The target is a DUF3892 domain-containing protein from Eubacteriales: MIKREFDINDIAHIAKARRIKAHIDGSDTNTKTISLRAGEPVKILDYYEIEKYGYSYEAEYKKDGTSYIIRKHLSQSDLFSKADWELKINR

The starting binder is a nanobody of 119 residues: QGQLVESGGGLVQPGGSLRLSCADAGSTFSKHAMAWYRQAPGKERELVARITRGGVAFTADFVKGRFTISRDNAKSTLYLQMNSLKPEDTAMYYCARIEITFDSEDTYWGQGTRVTVSA

Structure prediction before any mutation:
């Protein structure tokens, strides 16, 4: 039984630096692979249960007035809460 | 499971309005993202609007400000309010259930409802 760690409107932090496909302003066709650093904040827009394997999160990353919607490749292990991220950087 | 059944299409004059509905007979409507697509004669199917399971909406630029997607999870029904209709909106409109995985999406289509915008 996998417990969902994030709710809609939570701010989560990218656990490890990565490149990820994003939809600019939610457009289906205007997409860009963006680089996210570890610790970058994203706002959780929604979640989807992957049967009994966990959750996939849909999230918004904002930079310089542009909204990047990430629809895939964000599992619970890809994200830290603010508290967990703060514990990581203070070790 | 779950059959998607669209309704509400028809003939309307330019500037008019229509409201499309899509009923999902399955028990999993509230667990999935939903979308409206359209296909005009001779063209490829294109996304009109998409909504997350909890109600966050995204609309294509060519319908921005004119069409509004919404959902009622208690009634397992998806809606598309179409205002300020133009002849170029003439198309077959399809309801889609989008089942997101970690790496991909699976899309399940309804049979479609026809919208014709003509004087």
């Amino acid at each position: 039984m996998i417990k969902r760690e994030f709710d809609i409107n939570d701010i989560a932090h990218i656990a490890k630096a990565r490149r990820i496909k994003a939809h600019i302003d939610g457009s289906d066709t205007n997409t860009k692979t963006i680089s996210l650093r570890a610790g970058e904040p994203v706002k959780i827009l929604d979640y989807y249960e992957i049967e009994k394997y966990g959750y996939s999160y849909e999230a918004e990353y904002k930079k310089d007035g542009t909204s990047y919607i990430i629809r895939k490749h964000l599992s619970q292990s890809d994200l830290f809460s603010k508290a967990d991220w703060e514990l990581k950087i203070n070790r | 499971q779950g059959q998607l059944v669209e309704s509400g299409g028809g003939l309307v004059q330019p500037g008019g309005s229509l409201r499309l509905s899509c009923a999902d007979a399955g028990s999993t409507f509230s667990k999935h993202a939903m979308a409206w697509y359209r296909q005009a004669p001779g063209k490829e199917r294109e996304l009109v609007a998409r909504i997350t399971r909890g109600g966050v909406a995204f609309t294509a630029d060519f319908v921005k400000g004119r069409f509004t997607i919404s959902r009622d999870n208690a009634k397992s029904t998806l809606y598309l309010q179409m205002n300020s209709l133009k002849p170029e909106d003439t198309a077959m409109y399809y309801c889609a259930r989008i089942e997101i995985t970690f790496d991909s999406e699976d899309t399940y289509w309804g049979q479609g409802t026809r919208v014709t915008v003509s004087a």

The site combines target strands, bearing Asp46, Tyr47 and Tyr48, with loops around target Gly26 and His73. The nanobody's CDR2 meets the strands and the first loop, while CDR3 reaches from target Tyr48 to the second. All structures and binding effects here are computed estimates that await experimental testing.

Residues belong to the nanobody unless marked as the target's, and numbering is sequential along each chain, not by an antibody scheme. Each variant is built on and compared with the template, the best design so far.

The first variant combines V56S and I100V. Val56 in CDR2 grazes target Leu45, and Ile100 in CDR3 rests against target Tyr48. The computed call: far worse. No reliable binding pose emerges, and the effects of the two changes cannot be separated here.

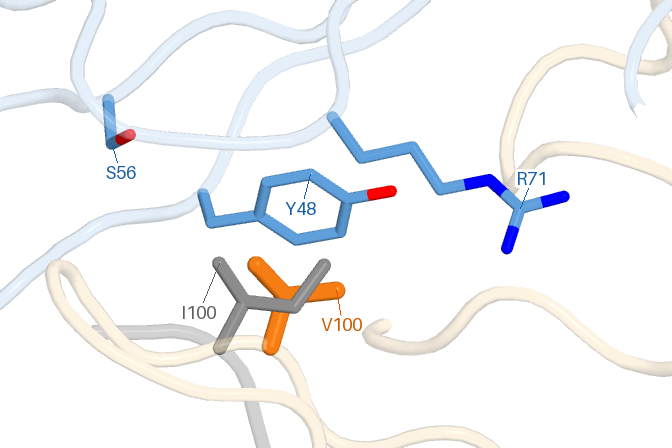
I100V beside target Tyr48, Ser56 and Arg71, with the old side chain gray, the new one orange and target residues blue. Dashes in these pictures mark polar contacts in a single prediction; the text counts only contacts that most of the models share.

I100V alone removes one carbon from the side chain lying against target Tyr48. In this variant, predicted recognition is far poorer than in the template, and the nanobody finds no settled position. The change suffices without V56S, perhaps because this template needs isoleucine's reach to cover the tyrosine ring.

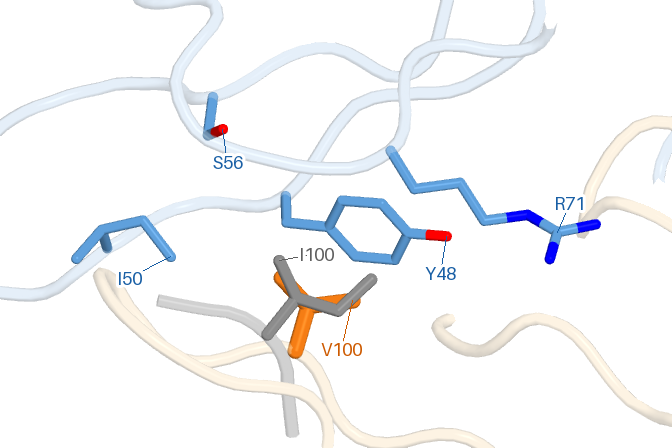
I100V with target Tyr48, Ile50, Ser56 and Arg71.

F58L replaces a CDR2 ring that lies against target Gly26 and Ile69. It is predicted to be strongly unfavorable for binding. The complex has no dependable geometry, possibly because the smaller, branched leucine cannot span loop and strand as the ring does in this template.

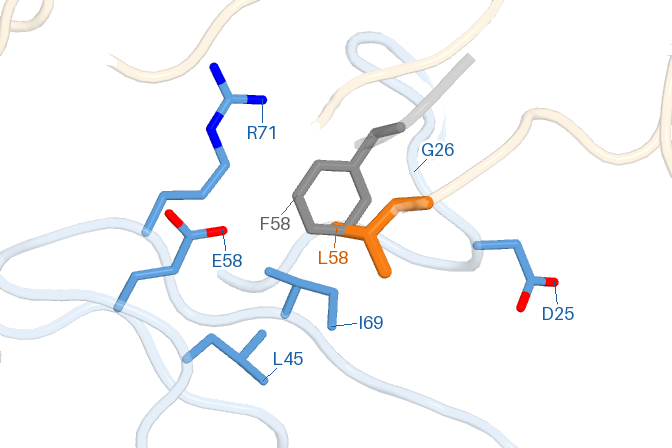
F58L among target Asp25, Gly26, Leu45 and Ile69.

F102S alters a CDR3 residue that nestles against target Ile50 and Ser75 and forms a backbone-to-backbone hydrogen bond with target His73. Upon this change, the complex is expected to form far less readily, and no clear pose is found. Serine keeps the same backbone groups, so lost ring packing is the likelier cause.

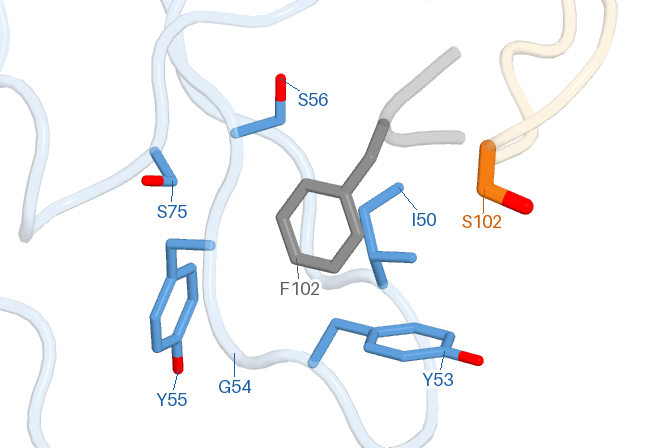
F102S near target Ile50, Tyr53 and Ser75.

F58N with I100V changes both the ring against target Gly26 and Ile69 and the side chain against target Tyr48. The predicted verdict: far worse. The model cannot place the nanobody with confidence, but since I100V alone does the same, the pair says little about asparagine.

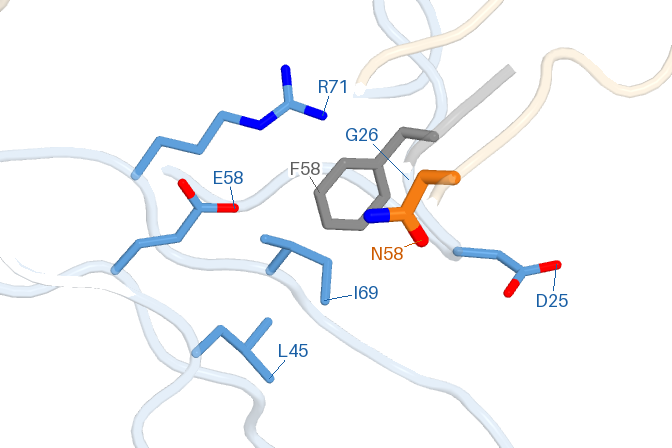
F58N with target Asp25, Gly26, Glu58 and Ile69.

Next come T52R and T107Y. Thr52 in CDR2 touches and hydrogen-bonds to target Asp46, while Thr107 in CDR3 has no steady partner. Modelled recognition improves, and this variant becomes the template. Arg52 lies along target Leu45, Asp46 and Glu58, forming a salt bridge with the last, and Tyr107 brushes target Asp28 and Arg71. Phe58 trades target Ile69 for target Asp25 and Ser27. A long cation plausibly suits this acidic patch, although either change could contribute.

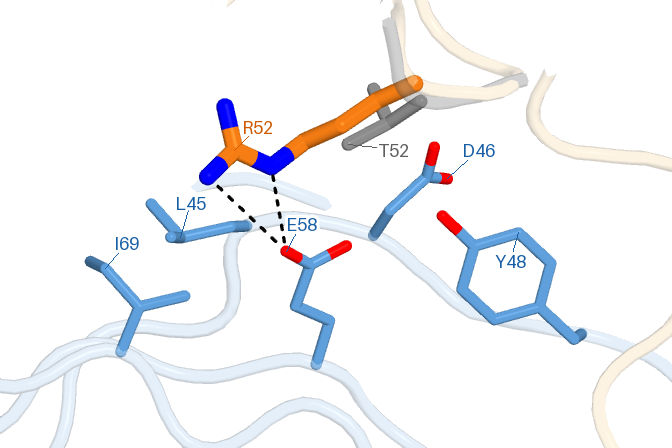
T52R beside target Leu45, Asp46 and Glu58.

H32A and F58L affect His32 in CDR1, which only skims target Tyr48, and Phe58, now against target Asp25, Gly26 and Ser27. The pair is predicted to be unfavorable for binding. Ala32 still skims the tyrosine, while Leu58 retains only target Gly26. Reduced coverage of the loop with nothing gained in exchange may explain this, though H32A could share the cost.

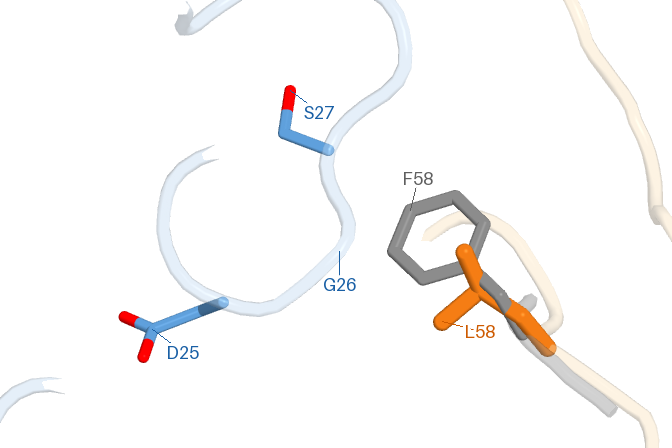
F58L beside target Asp25, Gly26 and Ser27.

R52K and F58W replace the arginine paired with target Glu58 and the ring on the target's Asp25–Ser27 loop. With these changes, the complex is expected to form much less readily. No trustworthy arrangement is found. Lysine keeps the charge but lacks arginine's flat hydrogen-bonding head, and tryptophan may crowd the loop; either could be responsible.

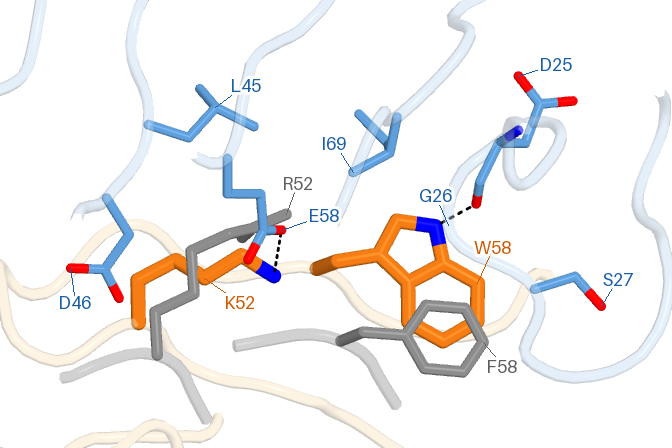
R52K and F58W with target Asp25, Gly26, Ser27, Asp46 and Glu58.

A33L accompanies E105Y. Ala33 in CDR1 sits against target Tyr48, and Glu105 in CDR3 forms a salt bridge with target Arg71. The computed call: far worse, with no well-defined complex. Leucine may be too large for the space beside the target's tyrosine, and Tyr105 cannot supply the negative charge for the salt bridge.

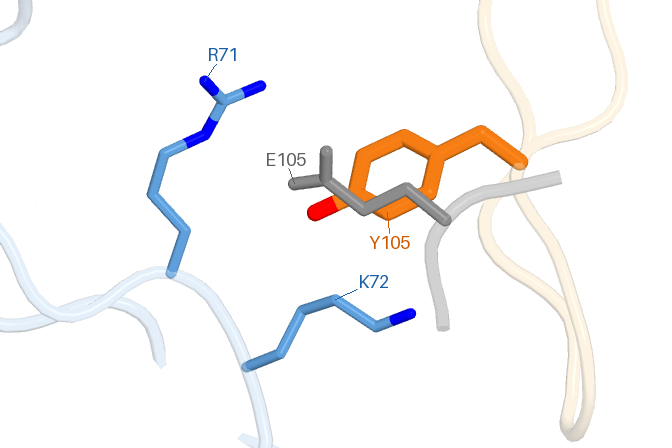
E105Y near target Arg71 and Lys72.

R50W and R53K change two CDR2 arginines. Arg50 lies against target Arg71 despite their like charges. Arg53 forms a salt bridge with target Asp46, hydrogen-bonds to it and to target Tyr47, and touches target Tyr48. In this variant, predicted recognition is much poorer than in the template, and the pose is uncertain. Lysine may fail to reproduce that network, or tryptophan may not fit.

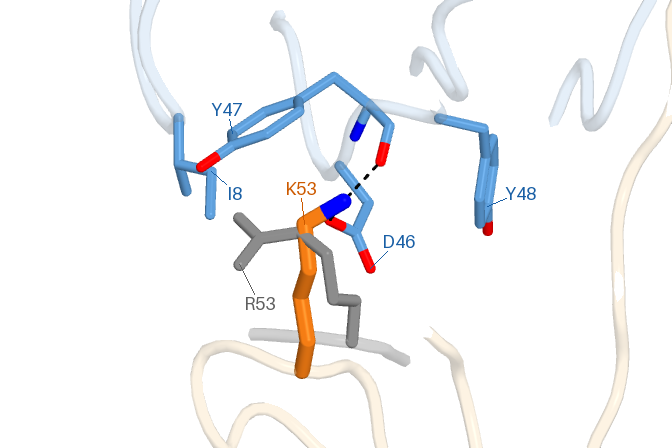
R53K with target Ile8, Asp46, Tyr47 and Tyr48.

R53Y and F102T replace the arginine spanning target Asp46 to Tyr48 and the phenylalanine beside target His73 and Ser75. Together they are computed to be highly unfavorable for binding. No convincing pose remains. A salt bridge and an aromatic contact are presumably forfeited at once, in unknown shares.

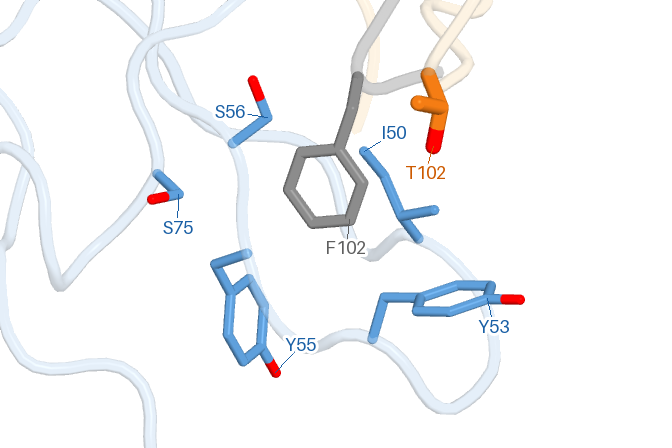
F102T among target Ile50, Tyr53, Tyr55 and Ser75.

E105W changes only the glutamate paired with target Arg71. Upon this change, the modelled complex forms far less readily and lacks a reliable geometry. Position 105 thus matters in its own right, probably through its charge, although the bulk of the indole may also interfere.

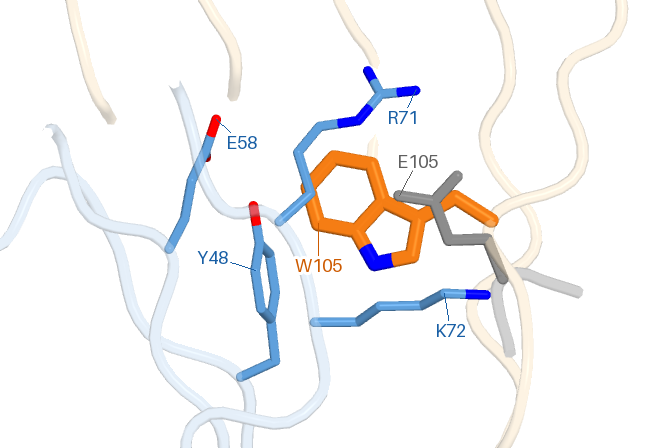
E105W with target Tyr48, Glu58, Arg71 and Lys72.

R52T with F58S shortens both the arginine that reaches target Glu58 and the side chain covering target Asp25 to Ser27. The predicted call: about the same, so the template stays. Thr52 regains its hydrogen bond to target Asp46, Ser58 just grazes target Gly26, and Arg50 now forms a salt bridge with target Glu58. That substitute bridge may compensate, or the two changes may offset each other.

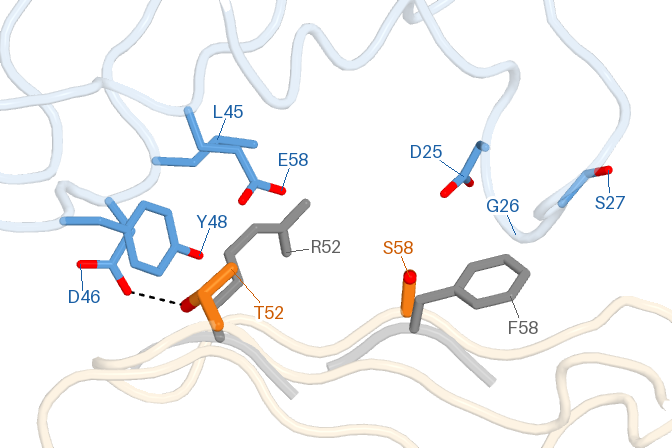
R52T and F58S near target Asp25, Gly26, Asp46 and Glu58.

R52T with E105S replaces the salt-bridge partners of target Glu58 and Arg71, respectively. Computed recognition falls far below that of the template, and no secure placement is found. Because Thr52 is tolerated alongside Ser58, suspicion falls on the missing carboxylate at 105, though this pair does not isolate it.

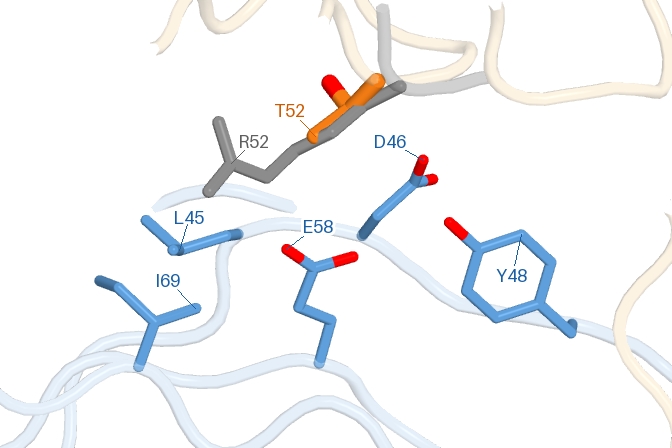
R52T beside target Leu45, Asp46 and Glu58.

F58S alone exchanges the ring on target Asp25, Gly26 and Ser27 for a small hydroxyl side chain. It is predicted to be favorable for binding and is carried forward. Ser58 hydrogen-bonds to target Asp25. Framework Leu47 gains contact with target Ser27, as does Glu105 with target Lys72, while Phe102 and Asp103 give up some contact with target His73. A small residue may let this polar loop settle closer. The variant differs from the R52T and F58S pair only at position 52, which suggests that arginine is preferable to threonine there.

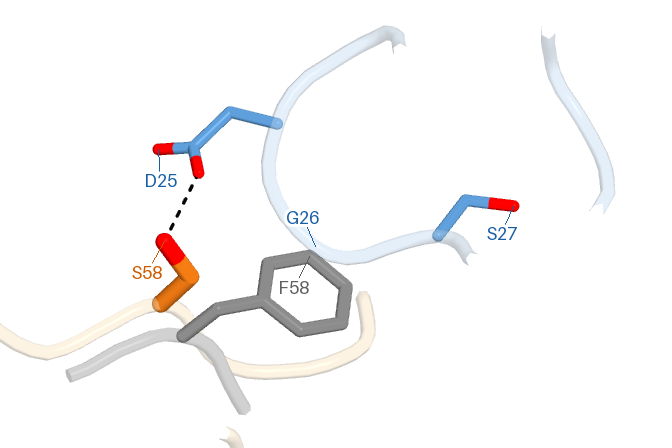
F58S with target Asp25, Gly26 and Ser27.

S58A and I100V remove the hydroxyl bonded to target Asp25 and trim the side chain on target Tyr48. Upon these changes, the complex is expected to form more readily, and both enter the template. Ala58 rests against target Asp25, and Val100 still reaches target Tyr48. Arg52 adds a salt bridge to target Asp25, Leu47 meets target Gly26, and Thr101 gains a backbone hydrogen bond to target Ser56. Gly54 loses its hydrogen bond to target Asp46, and some CDR3 packing on target Lys72 and His73 disappears. Removing the hydroxyl may free the aspartate to pair with Arg52. Valine, so costly in the starting design, is perhaps accommodated because the interface now has more support elsewhere, but neither change can be credited alone.

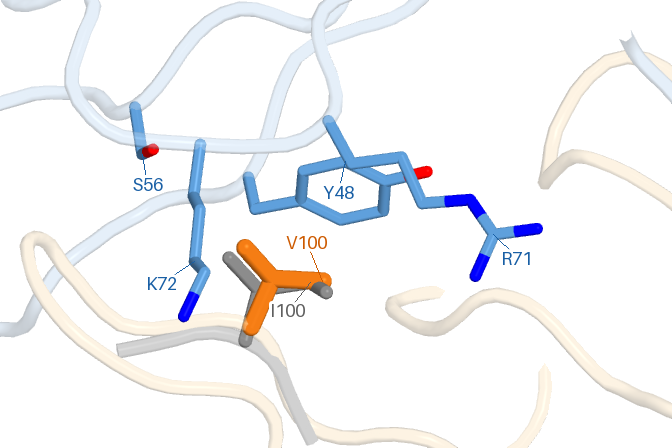
I100V near target Tyr48, Ser56, Arg71 and Lys72.

R50Y puts a neutral ring in place of the arginine lying against target Arg71. The modelled verdict: far worse, with no dependable pose. The like-charge contact does not explain this result. Arg50 may offer useful packing or help balance nearby acids such as target Glu58, outweighing any repulsion.

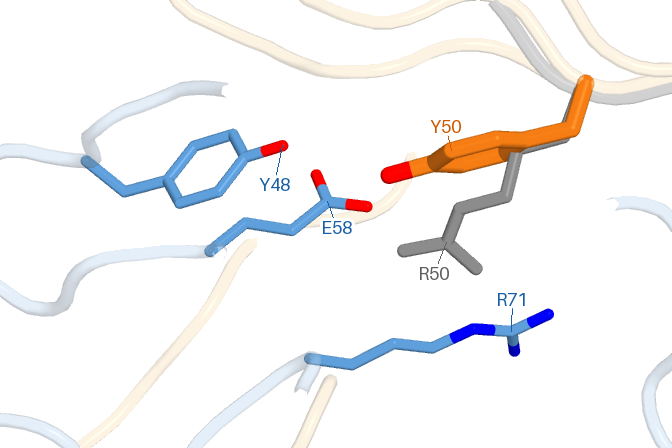
R50Y laid onto the template's pose, with target Tyr48, Glu58 and Arg71.

R52T and V100I replace the arginine bridging target Asp25 and Glu58 and the valine on target Tyr48. In this variant, predicted recognition is far poorer than in the template, and the nanobody has no clear position. Loss of the salt bridges is a plausible cause, though V100I may contribute. The sequence differs from the R52T and F58S variant only by alanine at 58, suggesting that alanine needs the support of Arg52 or Val100.

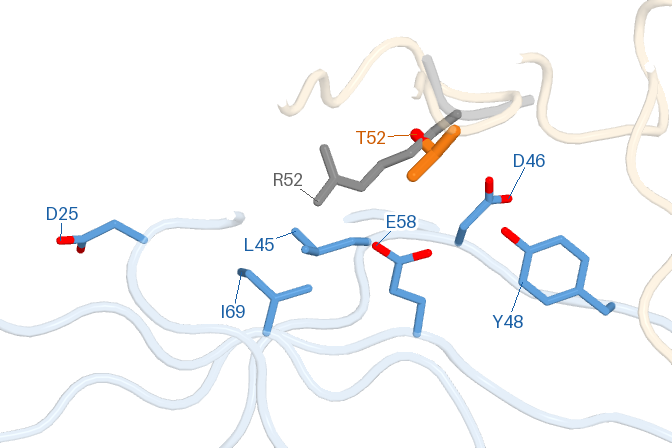
R52T among target Asp25, Leu45, Asp46 and Glu58.

The best design of the series carries T52R, F58A, I100V and T107Y. It ranks far above the start in predicted binding, with a moderately confident interface.

Its sequence is: QGQLVESGGGLVQPGGSLRLSCADAGSTFSKHAMAWYRQAPGKERELVARIRRGGVAATADFVKGRFTISRDNAKSTLYLQMNSLKPEDTAMYYCARIEVTFDSEDYYWGQGTRVTVSA

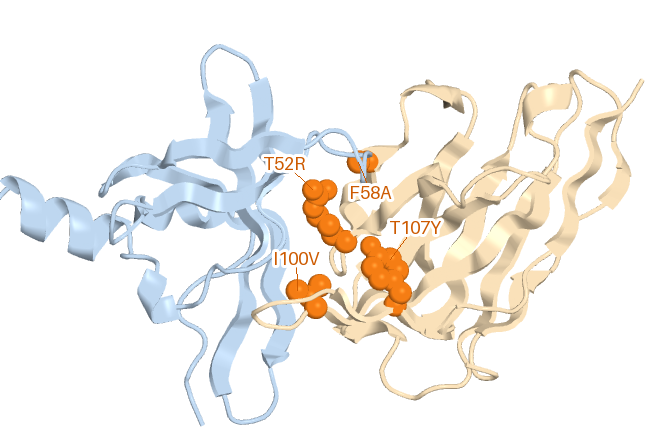
The whole final complex, with the target pale blue, the nanobody pale orange and side chains that differ from the start as orange spheres.

Against this target, the predictions favor arginines in CDR2 facing the acidic surface: Arg52 between target Asp25 and Glu58, and Arg53 on target Asp46 and Tyr47, although Arg53 is never varied alone. Arg50 is also favored, despite its positively charged neighbor. In CDR3, they favor an acid at 105 opposite target Arg71 and an aromatic ring at 102 against target Ile50, Tyr53 and Ser75, with the backbone hydrogen-bonded to target His73.

Compact nonpolar residues at 33 and 100 cover target Tyr48, while framework Tyr37 and Leu47 meet the target loop around Asp28. Position 58 does best with a small side chain once Arg52 and Tyr107 are present, though the contribution of Tyr107 itself is unresolved. The predictions discourage rings at 50 or 105, small polar residues at 102 and leucine at 58. They also favor choosing positions 52, 58 and 100 together, since the value of a side chain there depends on the rest of the interface.